# Reading a minibinder's interface with an ArsR family regulator

The starting design is a 63-residue, four-helix minibinder set against a mostly helical surface of a bacterial DNA-binding transcriptional regulator of the ArsR family.

Target sequence: MTDPLSAAAEPNRRRLLQLLASGPQSVTELAGQFPVTRSAISQHLLVLAEAGLVAAEKSGRQRFYRVVPDGLRRLQAEIDRFWTAELDLLVADADELHRAGAHPPPGDPDSHDPDSHDPHSQE

Starting design: PSFEEVRRQMVEIMERSPELARSLVRRLKRYGPPGREIIRLALDFYPDSPEVRELVRLLARYL

Predicted complex (target, then binder):
């Protein structure tokens, strides 16, 4: 099953989701808004459908696509999880930067600066 | 923490520390093209969020 975040991240598929957020559109309408073939747009729509983000409906001889609300909610949750994980990593980077700026001991415990018996020279 | 809180905290950290902003940008670059597209997805899903706009603006300074 295609991951929603990976499926939506590709630029053409991202743009397709934006267009469909305003309402259902036919494959012909969607393809006319891109500098690629209609067949390429159809393939992008199939990838989005496999990821659960859009669904196709036939109306007579036309095929229309629409966003799937549960799929969009899941995609939004994946975006939110991504940025929450990035915040956690940024906080971890901040802790490491603080330790480095606080003059940490060299590497492992077996790496030592010589203990100094001299006090710091005053000017 | 809430979605908006996460964004706000990231902006505050990046504004106070260029080193941390560069660290985040380096990590996003290591993700490659998908990393850039996740940023654009956030803009599309939260077009009226000042926090998302500010985050993207700050990221663009280091990209």
């Amino acid at each position: 099953m295609t991951d929603p975040l990976s499926a939506a991240a590709e630029p053409n598929r991202r743009r397709l989701l934006q267009l469909l957020a305003s309402g259902p559109q036919s494959v012909t309408e969607l393809a006319g808004q891109f500098p690629v073939t209609r067949s390429a747009i159809s393939q992008h729509l199939l990838v989005l459908a496999e990821a659960g983000l859009v669904a196709a409906e036939k109306s007579g001889r036309q095929r229309f696509y629409r966003v799937v609300p549960d799929g969009l909610r899941r995609l939004q949750a994946e975006i939110d999880r991504f940025w929450t994980a990035e915040l956690d990593l940024l906080v971890a980077d901040a802790d490491e930067l603080h330790r480095a700026g606080a003059h940490p001991p060299p590497g492992d415990p077996d790496s030592h600066d010589p203990d100094s018996h001299d006090p710091h020279s005053q000017e | 923490p809430s979605f908006e809180e996460v964004r706000r905290q990231m902006v505050e950290i990046m504004e106070r520390s260029p080193e941390l902003a560069r660290s985040l940008v380096r990590r996003l670059k290591r993700y490659g093209p998908p990393g850039r597209e996740i940023i654009r997805l956030a803009l599309d899903f939260y077009p009226d969020s000042p926090e998302v706009r500010e985050l993207v603006r700050l990221l663009a300074r280091y990209l």

Binder helices 1 and 2 lie along the target from Asp80 to Leu97. Helix 3 reaches target Ala9, Arg14 and Ile79, and side chains from several binder helices gather around target Trp83.

All structures and binding outcomes here are computed, not measured. Each design is made from and compared with the baseline, the best design so far. Mutations are always in the binder.

## Ala42Leu + Tyr46Phe

Ala42, in helix 3, grazes target Ile79 and Trp83, while loop residue Tyr46 hydrogen-bonds to target Gln76 and Asp80. Gain, loss or no change from Ala42Leu + Tyr46Phe?

Prediction: No change, so the baseline stays. Leu42 packs against target Trp83, while Phe46 loses both hydrogen bonds. The effects may cancel, or both may be small.

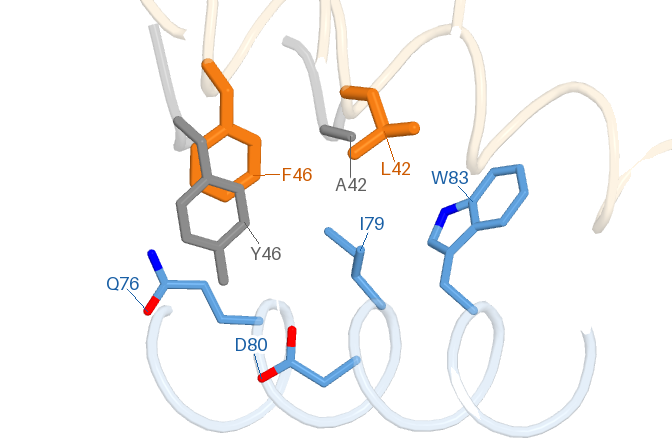
Ala42Leu + Tyr46Phe near target Gln76, Ile79, Asp80 and Trp83, with old side chains gray, new ones orange and target residues blue. Each close-up shows one of several predicted models, with close polar atoms joined by dashes; the text goes by what most predictions agree on, which may be fewer bonds.

## Phe3Met

Phe3, in helix 1, rests against target Asp80. Should Phe3Met be considered a downgrade?

Prediction: No, a large upgrade, and the new baseline. Met3 keeps that contact, while binder Glu37 and Tyr46 gain packing against target Glu10 and Asp80, respectively. A flexible side chain may let the binder settle closer.

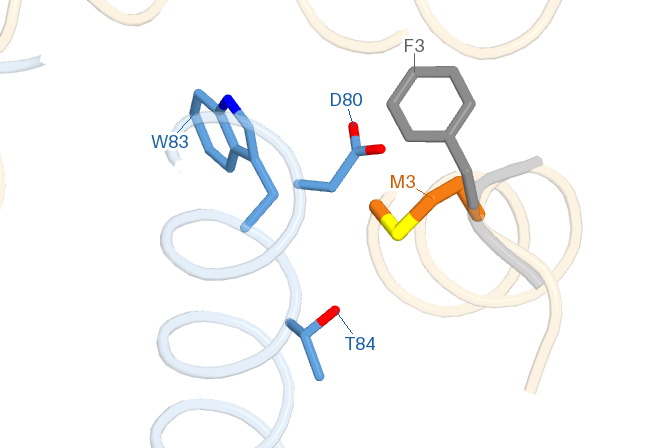
Phe3Met beside target Asp80, Trp83 and Thr84.

## Met14Arg

Met14, in helix 1, only brushes target Leu90. If we introduce Met14Arg, does predicted binding go down?

Prediction: Yes, it drops sharply, and Met14 stays. The variant has no reliable bound position, so contacts cannot explain the loss. A charge may be poorly tolerated beside this nonpolar patch.

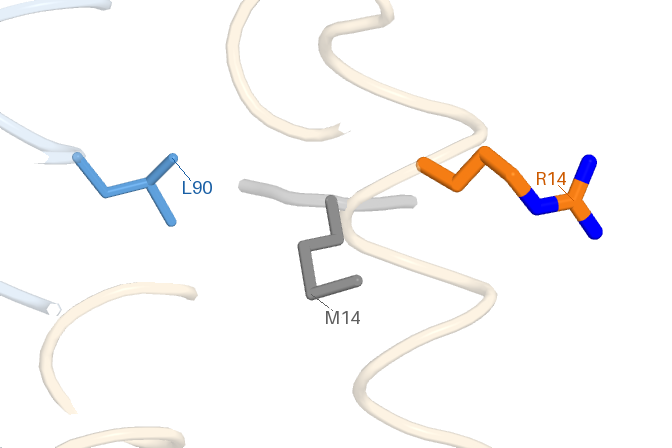
Met14Arg overlaid on the baseline's pose, near target Leu90.

## Arg27Val + Tyr31Ile

In helix 2, Arg27 forms salt bridges with target Glu86 and Asp93 and touches Leu89. Tyr31 lies against target Phe82 and hydrogen-bonds to Glu86. Where does Arg27Val + Tyr31Ile belong: stronger predicted binder, weaker, or no change?

Prediction: Much weaker, and the pair is dropped. No dependable complex emerges. Short, branched side chains cannot make those polar contacts, but neither mutation can be blamed alone.

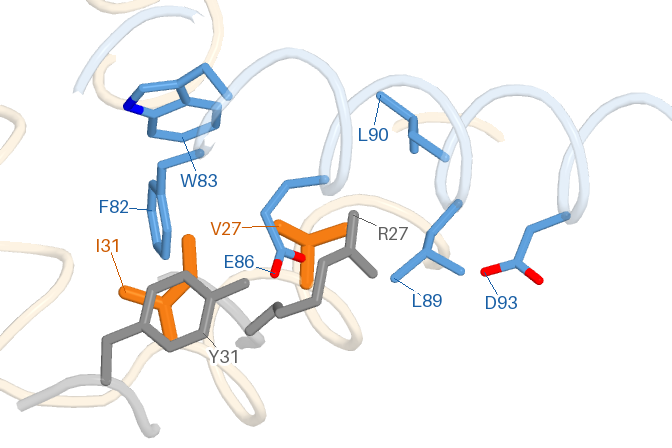
Arg27Val + Tyr31Ile with target Phe82, Glu86, Leu89 and Asp93.

## Pro34Met

Pro34, in helix 3, scarcely reaches target Ala9. Gain, loss or no change from Pro34Met?

Prediction: Gain, and it joins the baseline. Met34 packs against target Ala9, although binder Tyr31 loses its packing against target Glu86. The longer nonpolar side chain probably fills space that proline leaves open.

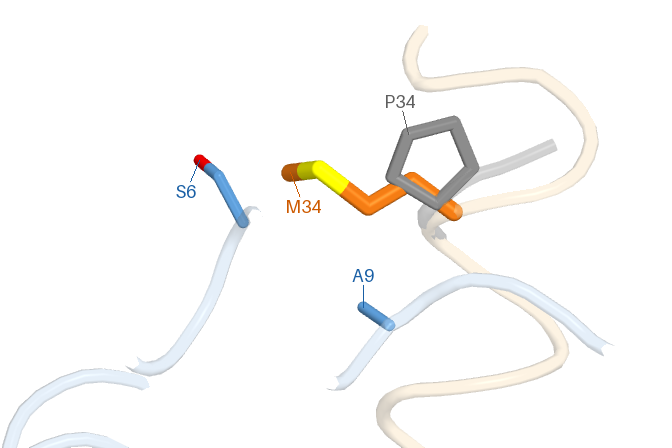
Pro34Met beside target Ser6 and Ala9.

## Asp44Ala

Asp44, in helix 3, makes a salt bridge to target Arg14 and a hydrogen bond to Gln18. Does Asp44Ala count as a downgrade?

Prediction: Yes, a downgrade, so Asp44 stays. Ala44 touches target Gln18 but makes neither polar interaction, suggesting that the negative charge is useful here.

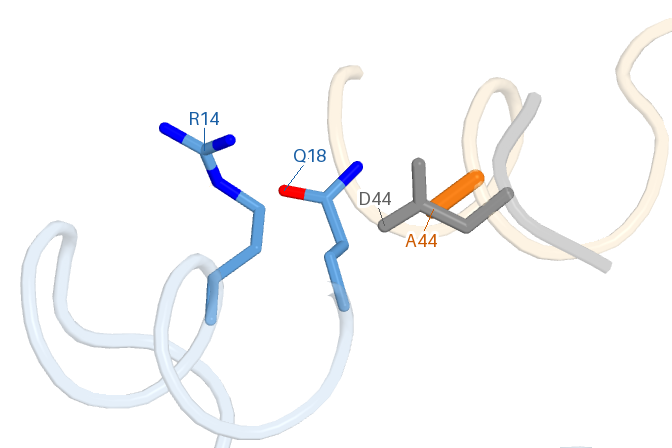
Asp44Ala facing target Arg14 and Gln18.

## Ser23Arg

Ser23, in helix 2, hydrogen-bonds to target Asp93. If we introduce Ser23Arg, does predicted binding fall?

Prediction: No, it holds steady, and the baseline is unchanged. Arg23 forms salt bridges with target Asp93 and Glu96 and touches Leu97. The cost of ordering and desolvating arginine may offset these contacts.

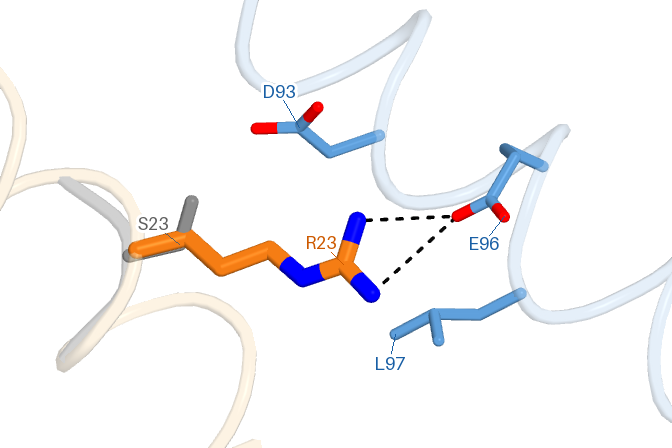
Ser23Arg with target Asp93, Glu96 and Leu97.

## Tyr31Gly

Tyr31 still touches target Phe82 and hydrogen-bonds to Glu86. Which bin fits Tyr31Gly: stronger predicted binder, weaker, or no change?

Prediction: Much weaker, and it is set aside. Gly31 makes no consistent target contact, and binder Leu28 loses its packing against target Trp83. Glycine probably leaves a gap and may loosen helix 2.

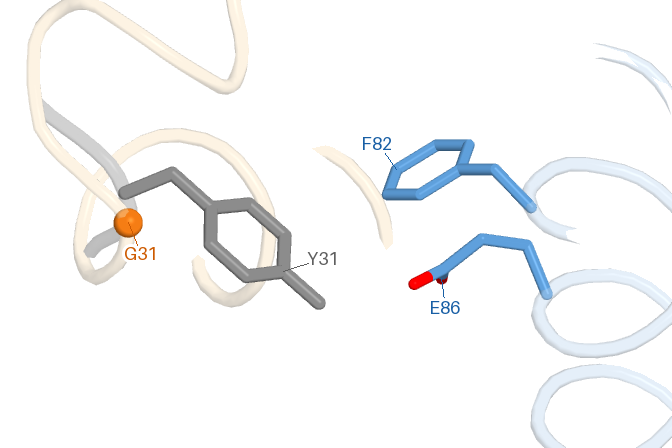
Tyr31Gly near target Phe82 and Glu86.

## Arg40Gln

Arg40, in helix 3, lies against target Arg14, putting two positive charges together. Gain, loss or no change from Arg40Gln?

Prediction: No change, so Arg40 remains. Gln40 keeps the contact without the charge, which suggests that the repulsion costs little.

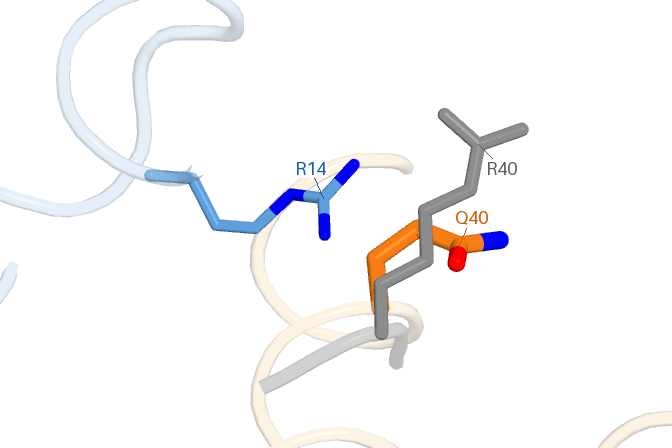
Arg40Gln beside target Arg14.

## Leu20Ala

Leu20, in helix 2, nestles against target Asp93, Ala94 and Leu97. Is Leu20Ala a downgrade from the baseline?

Prediction: Yes, a large downgrade, and it is not kept. Ala20 touches target Asp93 and Ala94 but misses Leu97. Helix 1 gains contacts while binder Leu28, Met34 and Glu37 lose some, so leucine's bulk may help seat the whole binder.

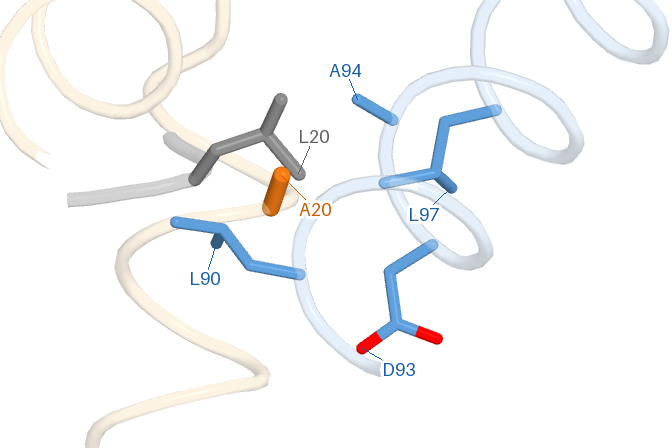
Leu20Ala among target Leu90, Asp93, Ala94 and Leu97.

## Leu41Asn

Leu41, in helix 3, sits among target Ala8, Ala9, Arg14 and Ile79. With Leu41Asn, does predicted binding go down?

Prediction: Yes, it drops steeply, and Leu41 stays. The binder can no longer be placed with confidence. A polar amide probably fits poorly in this largely nonpolar site.

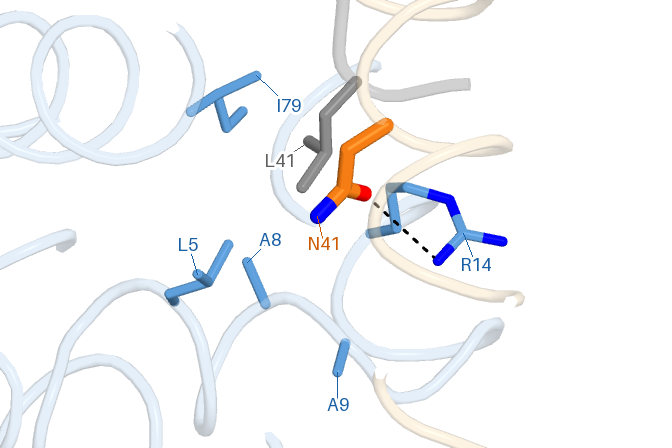
Leu41Asn with target Leu5, Ala8, Ala9, Arg14 and Ile79.

## Leu24Lys

Leu24, in helix 2, leans on target Glu86. How should Leu24Lys be sorted: stronger predicted binder, weaker, or no change?

Prediction: Weaker, so the baseline stands. Lys24 forms a salt bridge with target Glu86, hydrogen-bonds to its backbone and touches Leu90, but binder Ser23 loses its hydrogen bond to target Asp93. Partly burying a charge may cost more than the new bonds return.

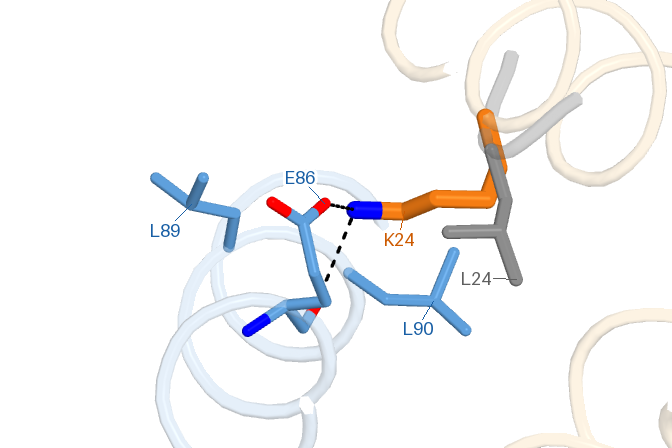
Leu24Lys near target Glu86, Leu89 and Leu90.

## Tyr31Lys

Tyr31 offers packing to target Phe82 and a hydrogen bond to Glu86. Gain, loss or no change from Tyr31Lys?

Prediction: Gain, and it is carried forward. Lys31 keeps the Phe82 contact without the hydrogen bond. Unlike glycine, lysine has a long carbon chain for packing. Its charge may also suit the acidic surroundings, though no salt bridge appears.

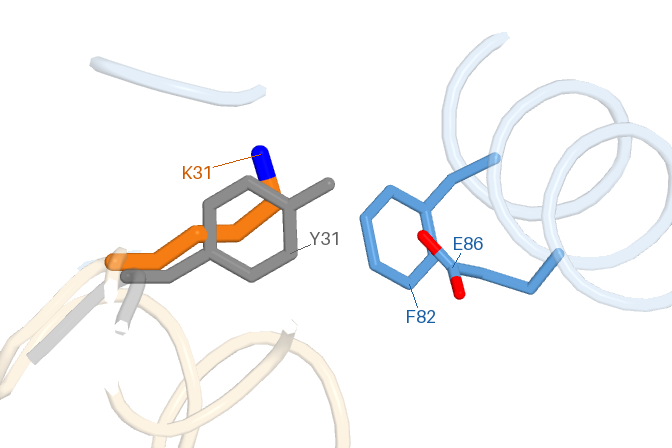
Tyr31Lys beside target Phe82 and Glu86.

## Leu20Asn

Leu20 still contacts target Asp93, Ala94 and Leu97. Should Leu20Asn be considered a downgrade?

Prediction: Yes, a downgrade, so leucine stays. Asn20 retains only the Ala94 contact, and binder Leu28 slips off target Trp83. Together with the alanine result, this suggests a need for nonpolar bulk.

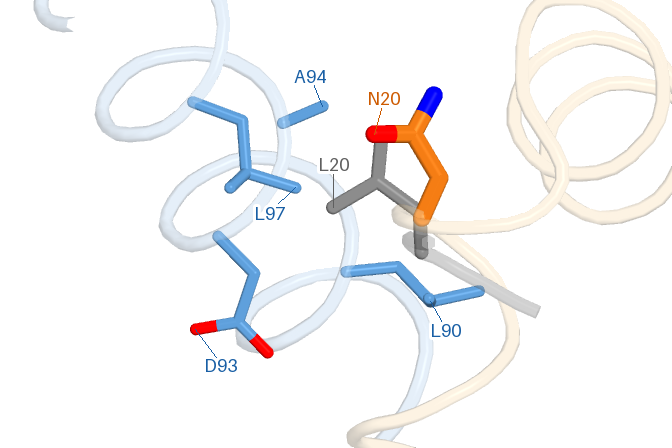
Leu20Asn among target Leu90, Asp93, Ala94 and Leu97.

## Met10Trp + Lys31Val

Met10, in helix 1, fits against target Trp83, Glu86, Leu87 and Leu90, while Lys31 touches target Phe82. If we introduce Met10Trp + Lys31Val, does predicted binding fall?

Prediction: Yes, it drops sharply, and neither is kept. Trp10 hydrogen-bonds to the backbone of target Trp83 but loses Leu90, and Val31 still touches target Phe82. Binder Arg27 loses its salt bridge to target Glu86, and binder Leu24 and Leu28 lose packing. Tryptophan may crowd the interface or valine may destabilize helix 2; this design cannot separate the two.

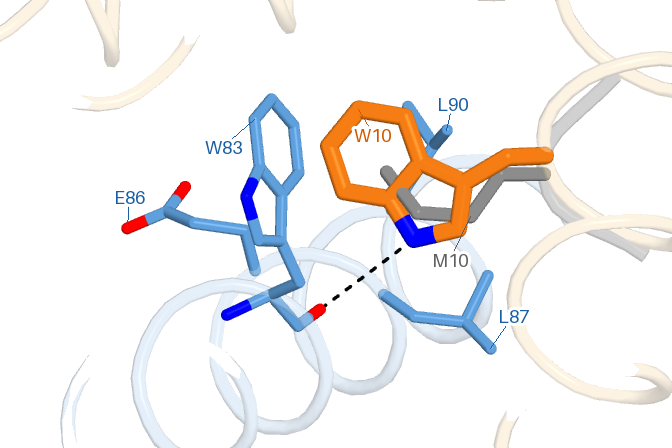
Met10Trp with target Trp83, Glu86, Leu87 and Leu90.

## Arg7Phe + Leu59Ile

In this baseline, Arg7 of helix 1 only skims target Asp80, and Leu59 of helix 4 grazes target Trp83. Which bin fits Arg7Phe + Leu59Ile: stronger predicted binder, weaker, or no change?

Prediction: Stronger, and both join the baseline. Phe7 packs against target Trp83, Ile59 remains marginal, and binder Tyr46 loses some packing. The new aromatic contact is a plausible cause, but neither mutation is tested alone.

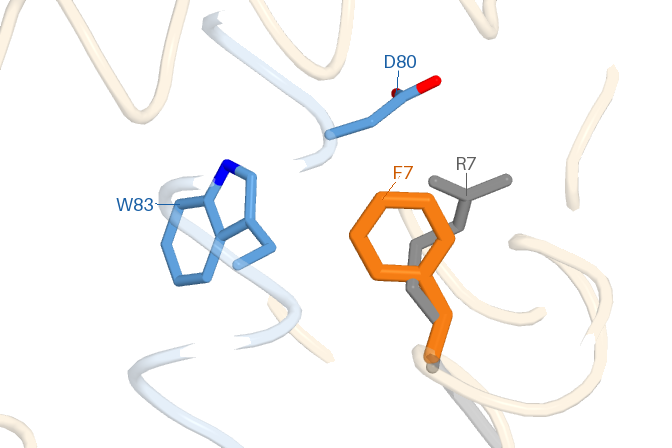
Arg7Phe beside target Asp80 and Trp83.

## What this target wants from a binder

The best design overall carries Phe3Met + Arg7Phe + Tyr31Lys + Pro34Met + Leu59Ile. It ranks far above the start, with a confidently predicted interface.

Final design: PSMEEVFRQMVEIMERSPELARSLVRRLKRKGPMGREIIRLALDFYPDSPEVRELVRLIARYL

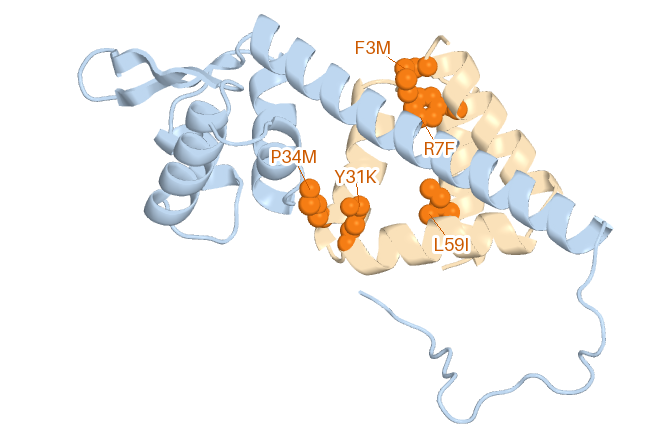
The final complex, with the target pale blue, the binder pale orange and side chains that differ from the start as orange spheres.

The predictions favor nonpolar packing across the site. On the binder, that means leucine at 41 against target Ala8 and Ile79, leucine at 20 near target Ala94, and leucine at 24 against target Glu86 and Leu90. Flexible methionines suit positions 3 and 34. Binder Phe7, Met10, Leu28, Ile38 and Ile39 surround target Trp83, though their separate contributions are untested.

Binder position 31 seems to need a side chain that reaches target Phe82, with lysine the best of those tried. The predictions also favor keeping binder Asp44 opposite target Arg14 and, less certainly, binder Arg27 between target Glu86 and Asp93.

They disfavor small or polar replacements at binder position 20, asparagine at 41, glycine at 31, positive charges at 14 and 24, and the Met10Trp + Lys31Val pair. Extra salt bridges, as at positions 23 and 24, do not ensure stronger predicted binding.